# Substitutions in a minibinder against YdgT

The target is the transcription modulator YdgT from Salmonella paratyphi A.

Target sequence: MTVQDYLLKFRKISSLESLEKLFDHLNYTLTDDMDIVNMYRAADHRRAELVSGGRLFDVGQVPQSVWRYVQ

Starting minibinder: NKEEEFQRRAAKLAIEVFEKHPKDETSQLLLEKLKEKAEKGPVPTSVLDAIIEYIMEQAYGPSEDASKMSPEEKIAFLKSL

Structure prediction before any mutation:
């Protein structure tokens, strides 16, 4: 699955708490290295959206200033 | 061969970037997986490209398609961090 595919899954979630639960489940179950990296990138992207008040960004288009709020 | 040499160099440099610039729990998990894979042999170029794109996003925000960069450009990018 691509970064965009995982991002669409995470976009069904509107809270950081629920996001972290889905992230932990996927991290436990995924075994393919590309799926894992793509999922990790999508999770951080969704964290950036949620800390921006739910603003949506296209993949690869999150502004640098937003990344400072993602922990 | 040259591709394996690149793969080993890029993995080592990416590990150094993550260790030098700790960001969040996800990047630490990725660091651990990368170390584990690199210990067992060269990391596939496609995986390294995805990791380089992740690093670009975290460092600069917008990212570019790493598969369109030369091996030399990828190495130079990782060394710049």

All structures and outcomes here are computed predictions, and none has been checked by experiment.

## 1. V47Y

Binder Val47, in helix 3, rests against target Met34. In this binder, V47Y is predicted to leave binding about the same. The tyrosine reaches target Asp33, Met34 and Val37, and binder Leu30 picks up a contact, but binder Ala50, Ile51 and Tyr54 each lose one. The larger ring may gain surface at its neighbours' expense. The starting design stays in place.

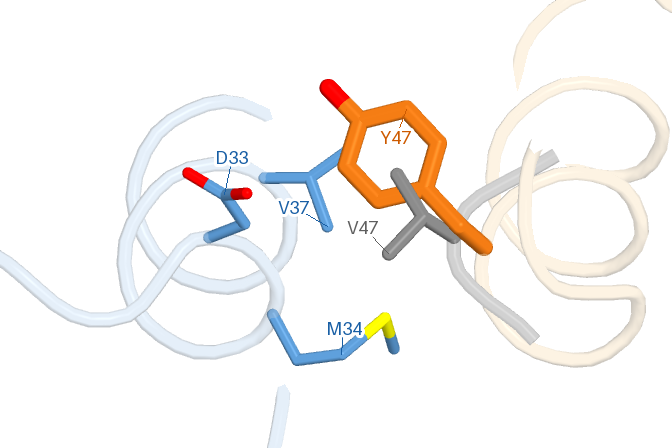
V47Y, with the old side chain in gray, the new one in orange, and target Asp33, Met34 and Val37 in blue. The close-ups each come from a single predicted structure, whose polar contacts are dashed; the description keeps to bonds found in a majority of the models.

## 2. K33R and A50G

Binder Lys33, in helix 2, touches target Ile36, while binder Ala50, in helix 3, meets target Met34 and Val37. For the K33R and A50G variant, predicted binding to the target improves. Arg33 lies against target Ile36 and Tyr40, and hydrogen bonds to Tyr40 and to both the side chain and backbone of target Asn27. Gly50 only grazes the target. Arginine's several hydrogen bond donors are a plausible source of the gain, but neither substitution is tested alone. Both are carried forward.

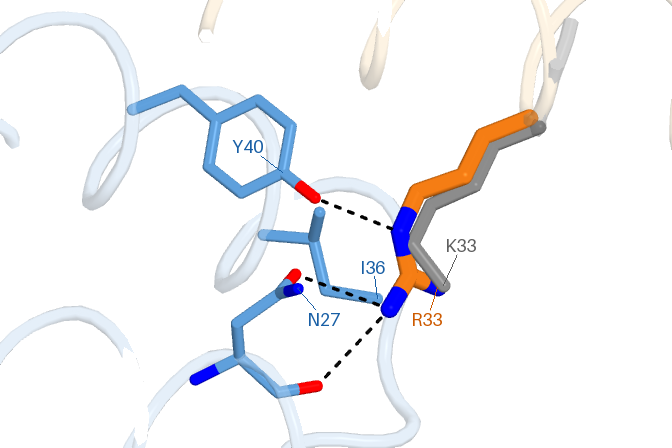
K33R beside target Asn27, Ile36 and Tyr40.

## 3. S63L

Binder Ser63, in the loop after helix 3, shares a backbone hydrogen bond with target Gly60. Computed for S63L: essentially unaltered binding to the target. Leu63 makes no lasting contact, but binder Glu57 and Pro62 now engage target Gly60, which may make up for contacts lost here and elsewhere. Ser63 is kept.

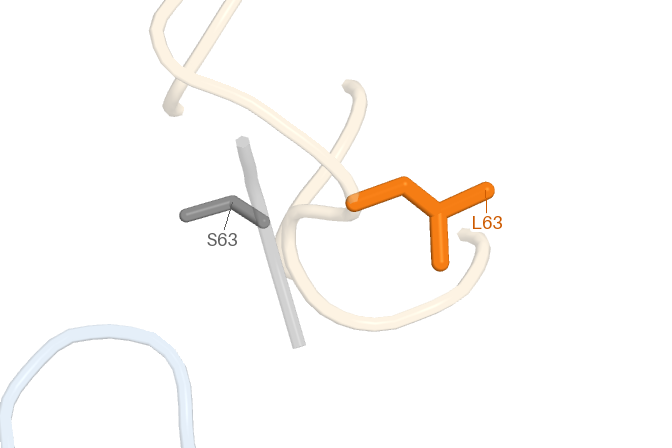
S63L, with the old binder laid onto the new pose and no target residue near enough to draw.

## 4. V47N

In the best design so far, binder Val47 sits against target Asp33 and Met34. V47N makes predicted binding much weaker. The variant has no reliably modelled position on the target, so its contacts cannot be read. A polar amide is presumably a poor partner for the methionine, which both valine and tyrosine can cover with nonpolar surface. Val47 stays.

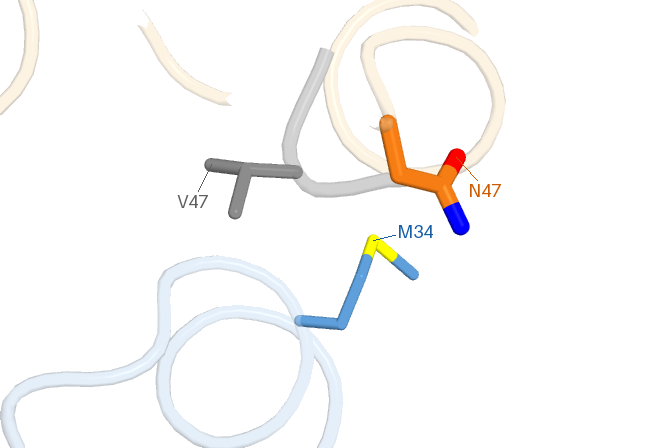
V47N near target Met34, with the old binder laid onto the new pose.

## 5. G61L

Binder Gly61, a loop residue, lightly brushes target Gly60, Val62, Pro63, Gln64 and Trp67. What G61L does in the model, basically, is leave binding as it was. Leucine finds no steady partner. Binder Tyr60 gains contact with target Gln64 and Trp67, while binder Glu57 and Gln58 lose hydrogen bonds, which suggests an even trade. The substitution is not retained.

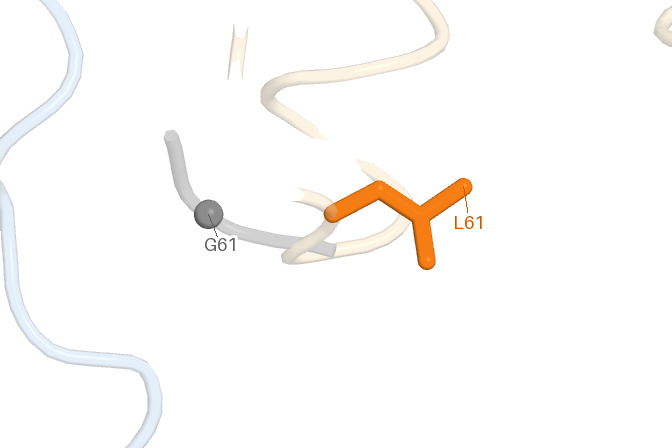
G61L, with the old binder superimposed on the new pose and no target residue within drawing range.

## 6. D24S and Q58R

Binder Asp24, in the loop before helix 2, touches target Gln71 and lies near the like charge of target Asp44. Binder Gln58, in helix 3, hydrogen bonds to that same aspartate. In this binder, D24S with Q58R does not appreciably alter computed binding.

Ser24 hydrogen bonds to target Asp44 and touches Val70 and Gln71, while Arg58 forms a salt bridge with target Asp44 and leans on Trp67. The charges look better matched, but lost hydrogen bonds from binder Arg33 and Ser63 may cancel the benefit. Neither substitution is kept.

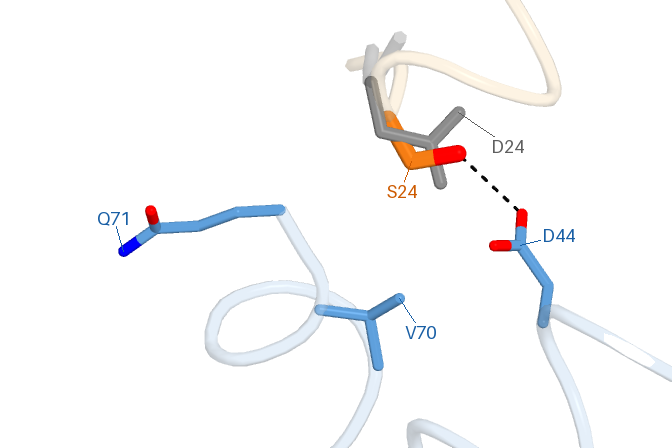
D24S beside target Asp44, Val70 and Gln71.

## 7. E25Y and I51Y

Binder Glu25, in helix 2, makes a backbone hydrogen bond with target Gln71, and binder Ile51, in helix 3, rests on target Val37. For the E25Y and I51Y variant, binding is expected to deteriorate sharply. Both tyrosines preserve the old contacts. Elsewhere, binder Thr26, Arg33 and Tyr54 each lose an interaction, though others appear. A bulky ring at position 51 might disturb the fit of the helices, but the loss cannot be assigned to either substitution. Both are dropped.

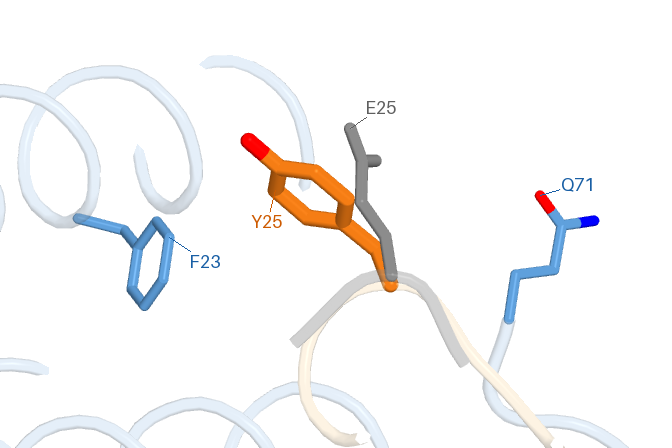
E25Y beside target Phe23 and Gln71.

## 8. T26I and K37Y

In helix 2, binder Thr26 contacts target Phe23, Tyr40 and Asp44 and hydrogen bonds to Arg47. Binder Lys37 forms a salt bridge with target Asp33. Computed for T26I with K37Y: much weaker binding to the target.

Ile26 keeps the packing but has no hydroxyl for the hydrogen bond, and Tyr37 replaces the salt bridge with a hydrogen bond. Binder Arg33 also loses its bonds to target Asn27, as does binder Gln58 to target Asp44. These combined polar losses may explain the result, with each substitution's share unknown. Neither is retained.

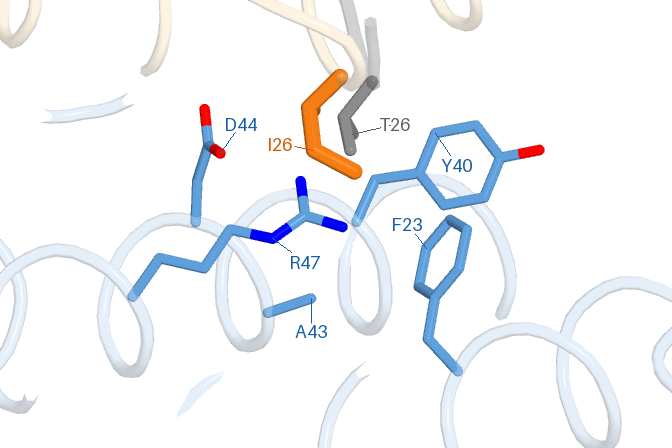
T26I among target Phe23, Tyr40, Ala43, Asp44 and Arg47.

## 9. T26K

Binder Thr26, hydrogen bonded to target Arg47 and nestled against Phe23, Tyr40 and Asp44, now changes alone. T26K makes predicted binding little different. Lysine still touches target Phe23 and reaches target Glu20 for a salt bridge, but it also brings a positive charge close to Arg47. Attraction and repulsion may roughly balance, and the threonine hydroxyl appears replaceable. Thr26 stays.

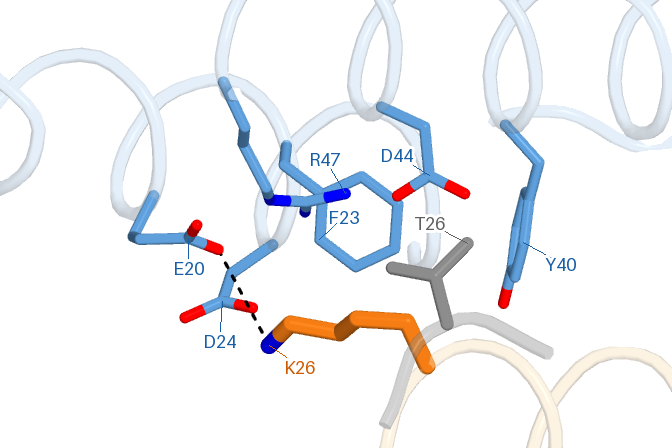
T26K among target Glu20, Phe23, Asp24, Tyr40, Asp44 and Arg47.

## 10. V47I

Binder Val47 contacts target Asp33 and Met34. What V47I is expected to do, basically, is leave binding where it was. Isoleucine touches the same two residues, with some contacts exchanged elsewhere. Taken with the tyrosine and asparagine variants, this suggests that nonpolar surface matters more here than size. The best design so far keeps valine.

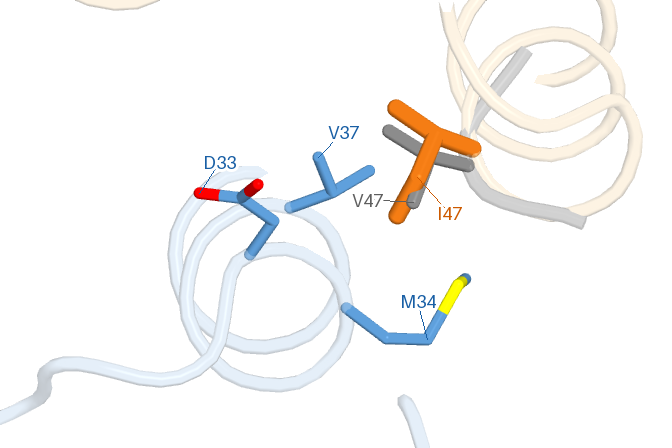
V47I beside target Asp33, Met34 and Val37.

## 11. K23F

Binder Lys23, in the loop before helix 2, has no persistent contact with the target. In this binder, K23F boosts predicted binding. The phenylalanine has no persistent contact either, so the contacts do not explain the gain. An effect on the loop's shape or the binder's charge is possible, but speculative. K23F joins K33R and A50G in the best design so far.

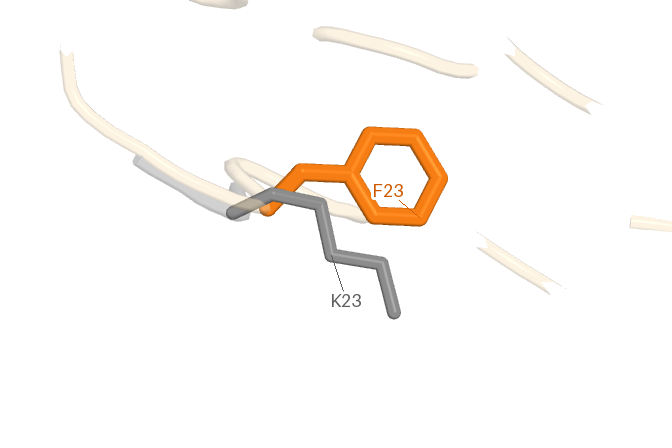
K23F, with no target residue close enough to draw.

## 12. E25K

Binder Glu25 pairs its backbone with that of target Gln71. For the E25K variant, modelled binding persists largely unchanged. Lysine keeps the same hydrogen bond, and the charge reversal is probably tolerated because this contact does not involve the side chain. Glu25 remains.

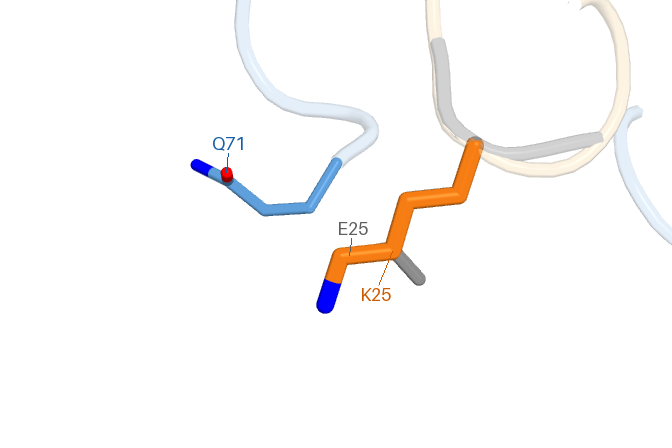
E25K beside target Gln71.

## 13. L29I

Binder Leu29, in helix 2, lies against the rings of target Phe23 and Tyr40. Computed for L29I: about the same binding to the target. Isoleucine meets both rings too, so this aromatic patch seems to accept either branching pattern in a hydrophobic side chain of this size. Leu29 is kept.

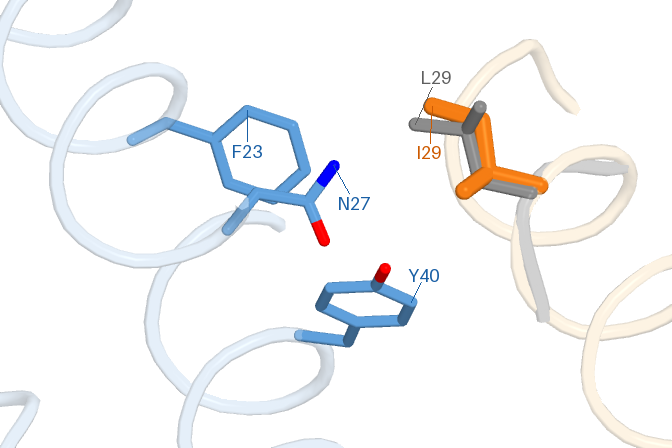
L29I beside target Phe23, Asn27 and Tyr40.

## 14. G61T

Binder Gly61 only skims target Val62, Pro63, Gln64 and Trp67 in the best design so far. G61T makes predicted binding slightly stronger. Threonine settles against target Gln61, Val62 and Pro63 and hydrogen bonds to the backbone of target Val62 and Gln64. A small polar side chain may suit the exposed backbone of this target loop, to which the larger leucine side chain could offer no hydrogen bond. G61T is carried forward.

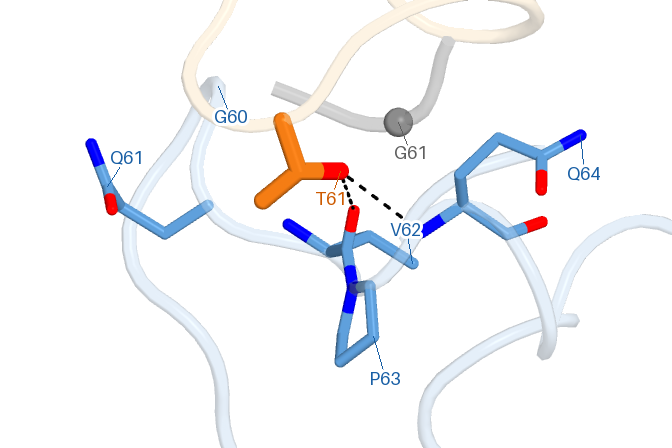
G61T along target Gly60 to Gln64, with the old binder laid onto the new pose.

## 15. D24N

Binder Asp24 touches target Gln71 and sits near the negative charge of target Asp44. What D24N does, basically, is leave computed binding as it was. The neutral amide hydrogen bonds to Asp44, but the Gln71 contact goes, along with the bond from binder Thr61 to target Val62. As in the variant containing D24S, removing the like charge brings no net gain, so the repulsion may be mild. Asp24 stays.

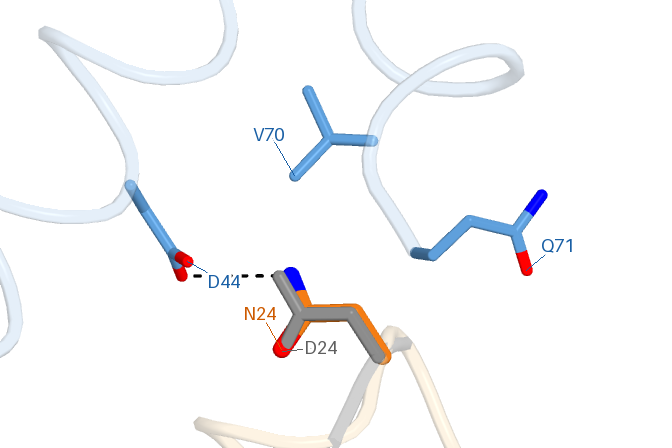
D24N beside target Asp44, Val70 and Gln71.

## 16. P62Q

Binder Pro62, in the loop after helix 3, makes only glancing contact with target Gly60 and Gln61. In this binder, P62Q is not predicted to alter binding appreciably. Glutamine stays just as peripheral, which probably explains the tolerance, while neighbouring binder Thr61 trades a hydrogen bond for a packing contact. Pro62 is retained.

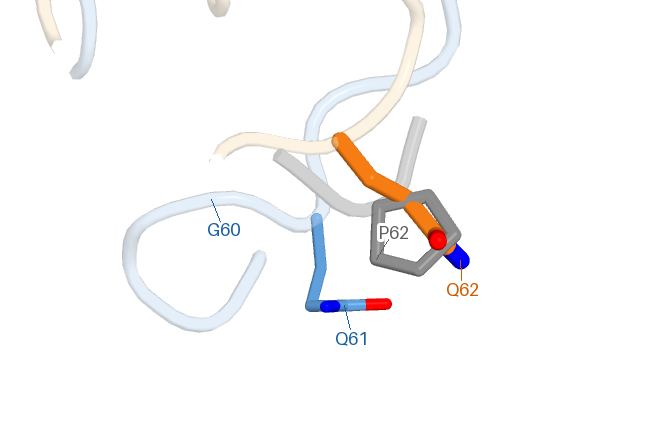
P62Q near target Gly60 and Gln61.

## 17. S63A

Binder Ser63 holds target Gly60 through a hydrogen bond between their backbones. For the S63A variant, predicted binding to the target deteriorates. Alanine hardly reaches Gly60, and binder Glu53, Gln58 and Thr61 each lose an interaction, although binder Tyr60 gains some. Leucine also gives up the Gly60 bond without a penalty, so that bond alone is an unlikely explanation. The difference may lie in how the rest of the loop adjusts. Ser63 stays.

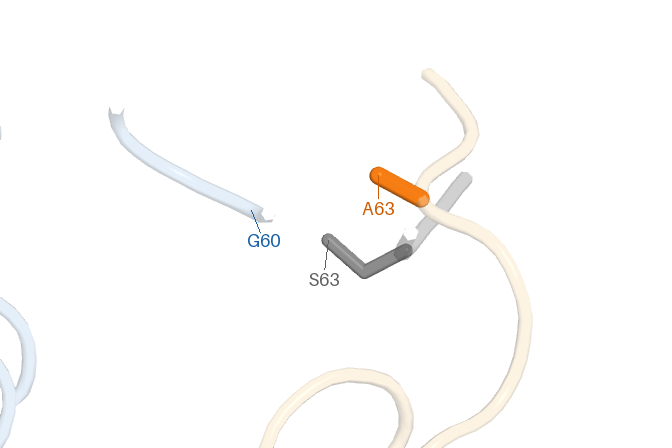
S63A near target Gly60.

## 18. E53D

Binder Glu53, in helix 3, lies against target Arg41 and forms a salt bridge with it. Computed for E53D: probably weaker binding to the target. Aspartate keeps both interactions, while binder Thr61 loses its bond to target Val62. That bond also disappears in neutral variants, so the contacts give no clear explanation, although the shorter side chain may hold Arg41 in a less favorable geometry. Glu53 is kept.

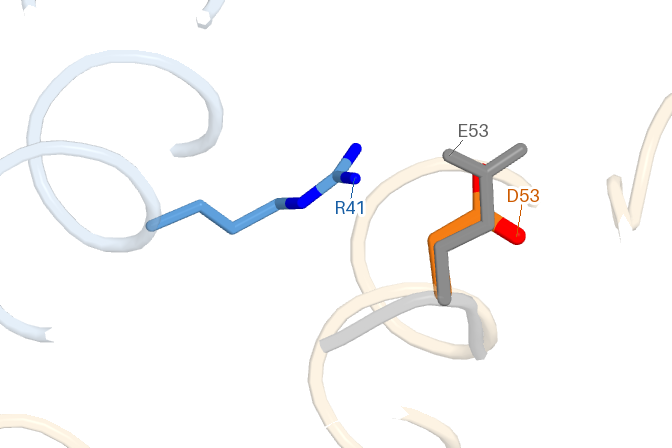
E53D beside target Arg41.

## The final design and what the target favors

The best design overall carries K23F, K33R, A50G and G61T. It is predicted to bind far better than the start, and its interface is modelled with confidence.

Final sequence: NKEEEFQRRAAKLAIEVFEKHPFDETSQLLLERLKEKAEKGPVPTSVLDGIIEYIMEQAYTPSEDASKMSPEEKIAFLKSL

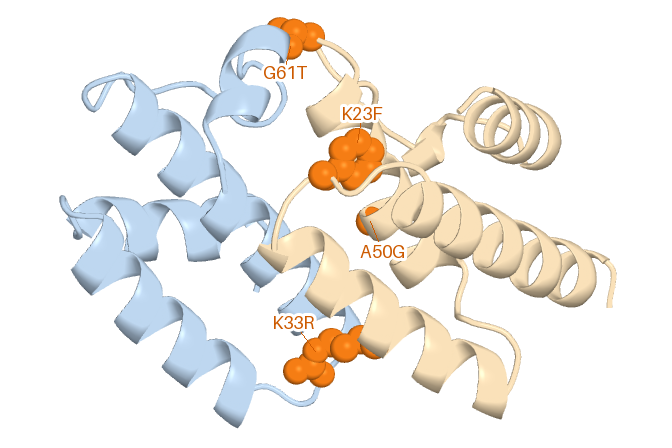
The final complex, with the target in pale blue, the binder in pale orange and the side chains that differ from the start as orange spheres.

Binder helices 2 and 3 carry most of the interface. On helix 2, the predictions favor leucine or isoleucine at position 29 against target Phe23 and Tyr40, and arginine at 33, tested together with glycine at 50, bonding to target Asn27 and Tyr40. Position 26 accepts threonine or lysine, and binder Lys37 pairs with target Asp33.

On helix 3, they favor nonpolar surface at position 47 over target Met34, and probably glutamate rather than aspartate at 53 for target Arg41. Binder Ile51 covers target Val37, and binder Tyr54, never varied, bonds to target Asp44. In the binder's loops, the predictions prefer phenylalanine to lysine at 23, for unclear reasons, and slightly favor threonine at 61, where it can bond to the target backbone.

The predictions argue against asparagine at binder position 47, alanine at 63, and the pairs E25Y with I51Y and T26I with K37Y. They also suggest judging any new salt bridge or hydrogen bond across the whole interface, since a local gain often comes with a loss elsewhere.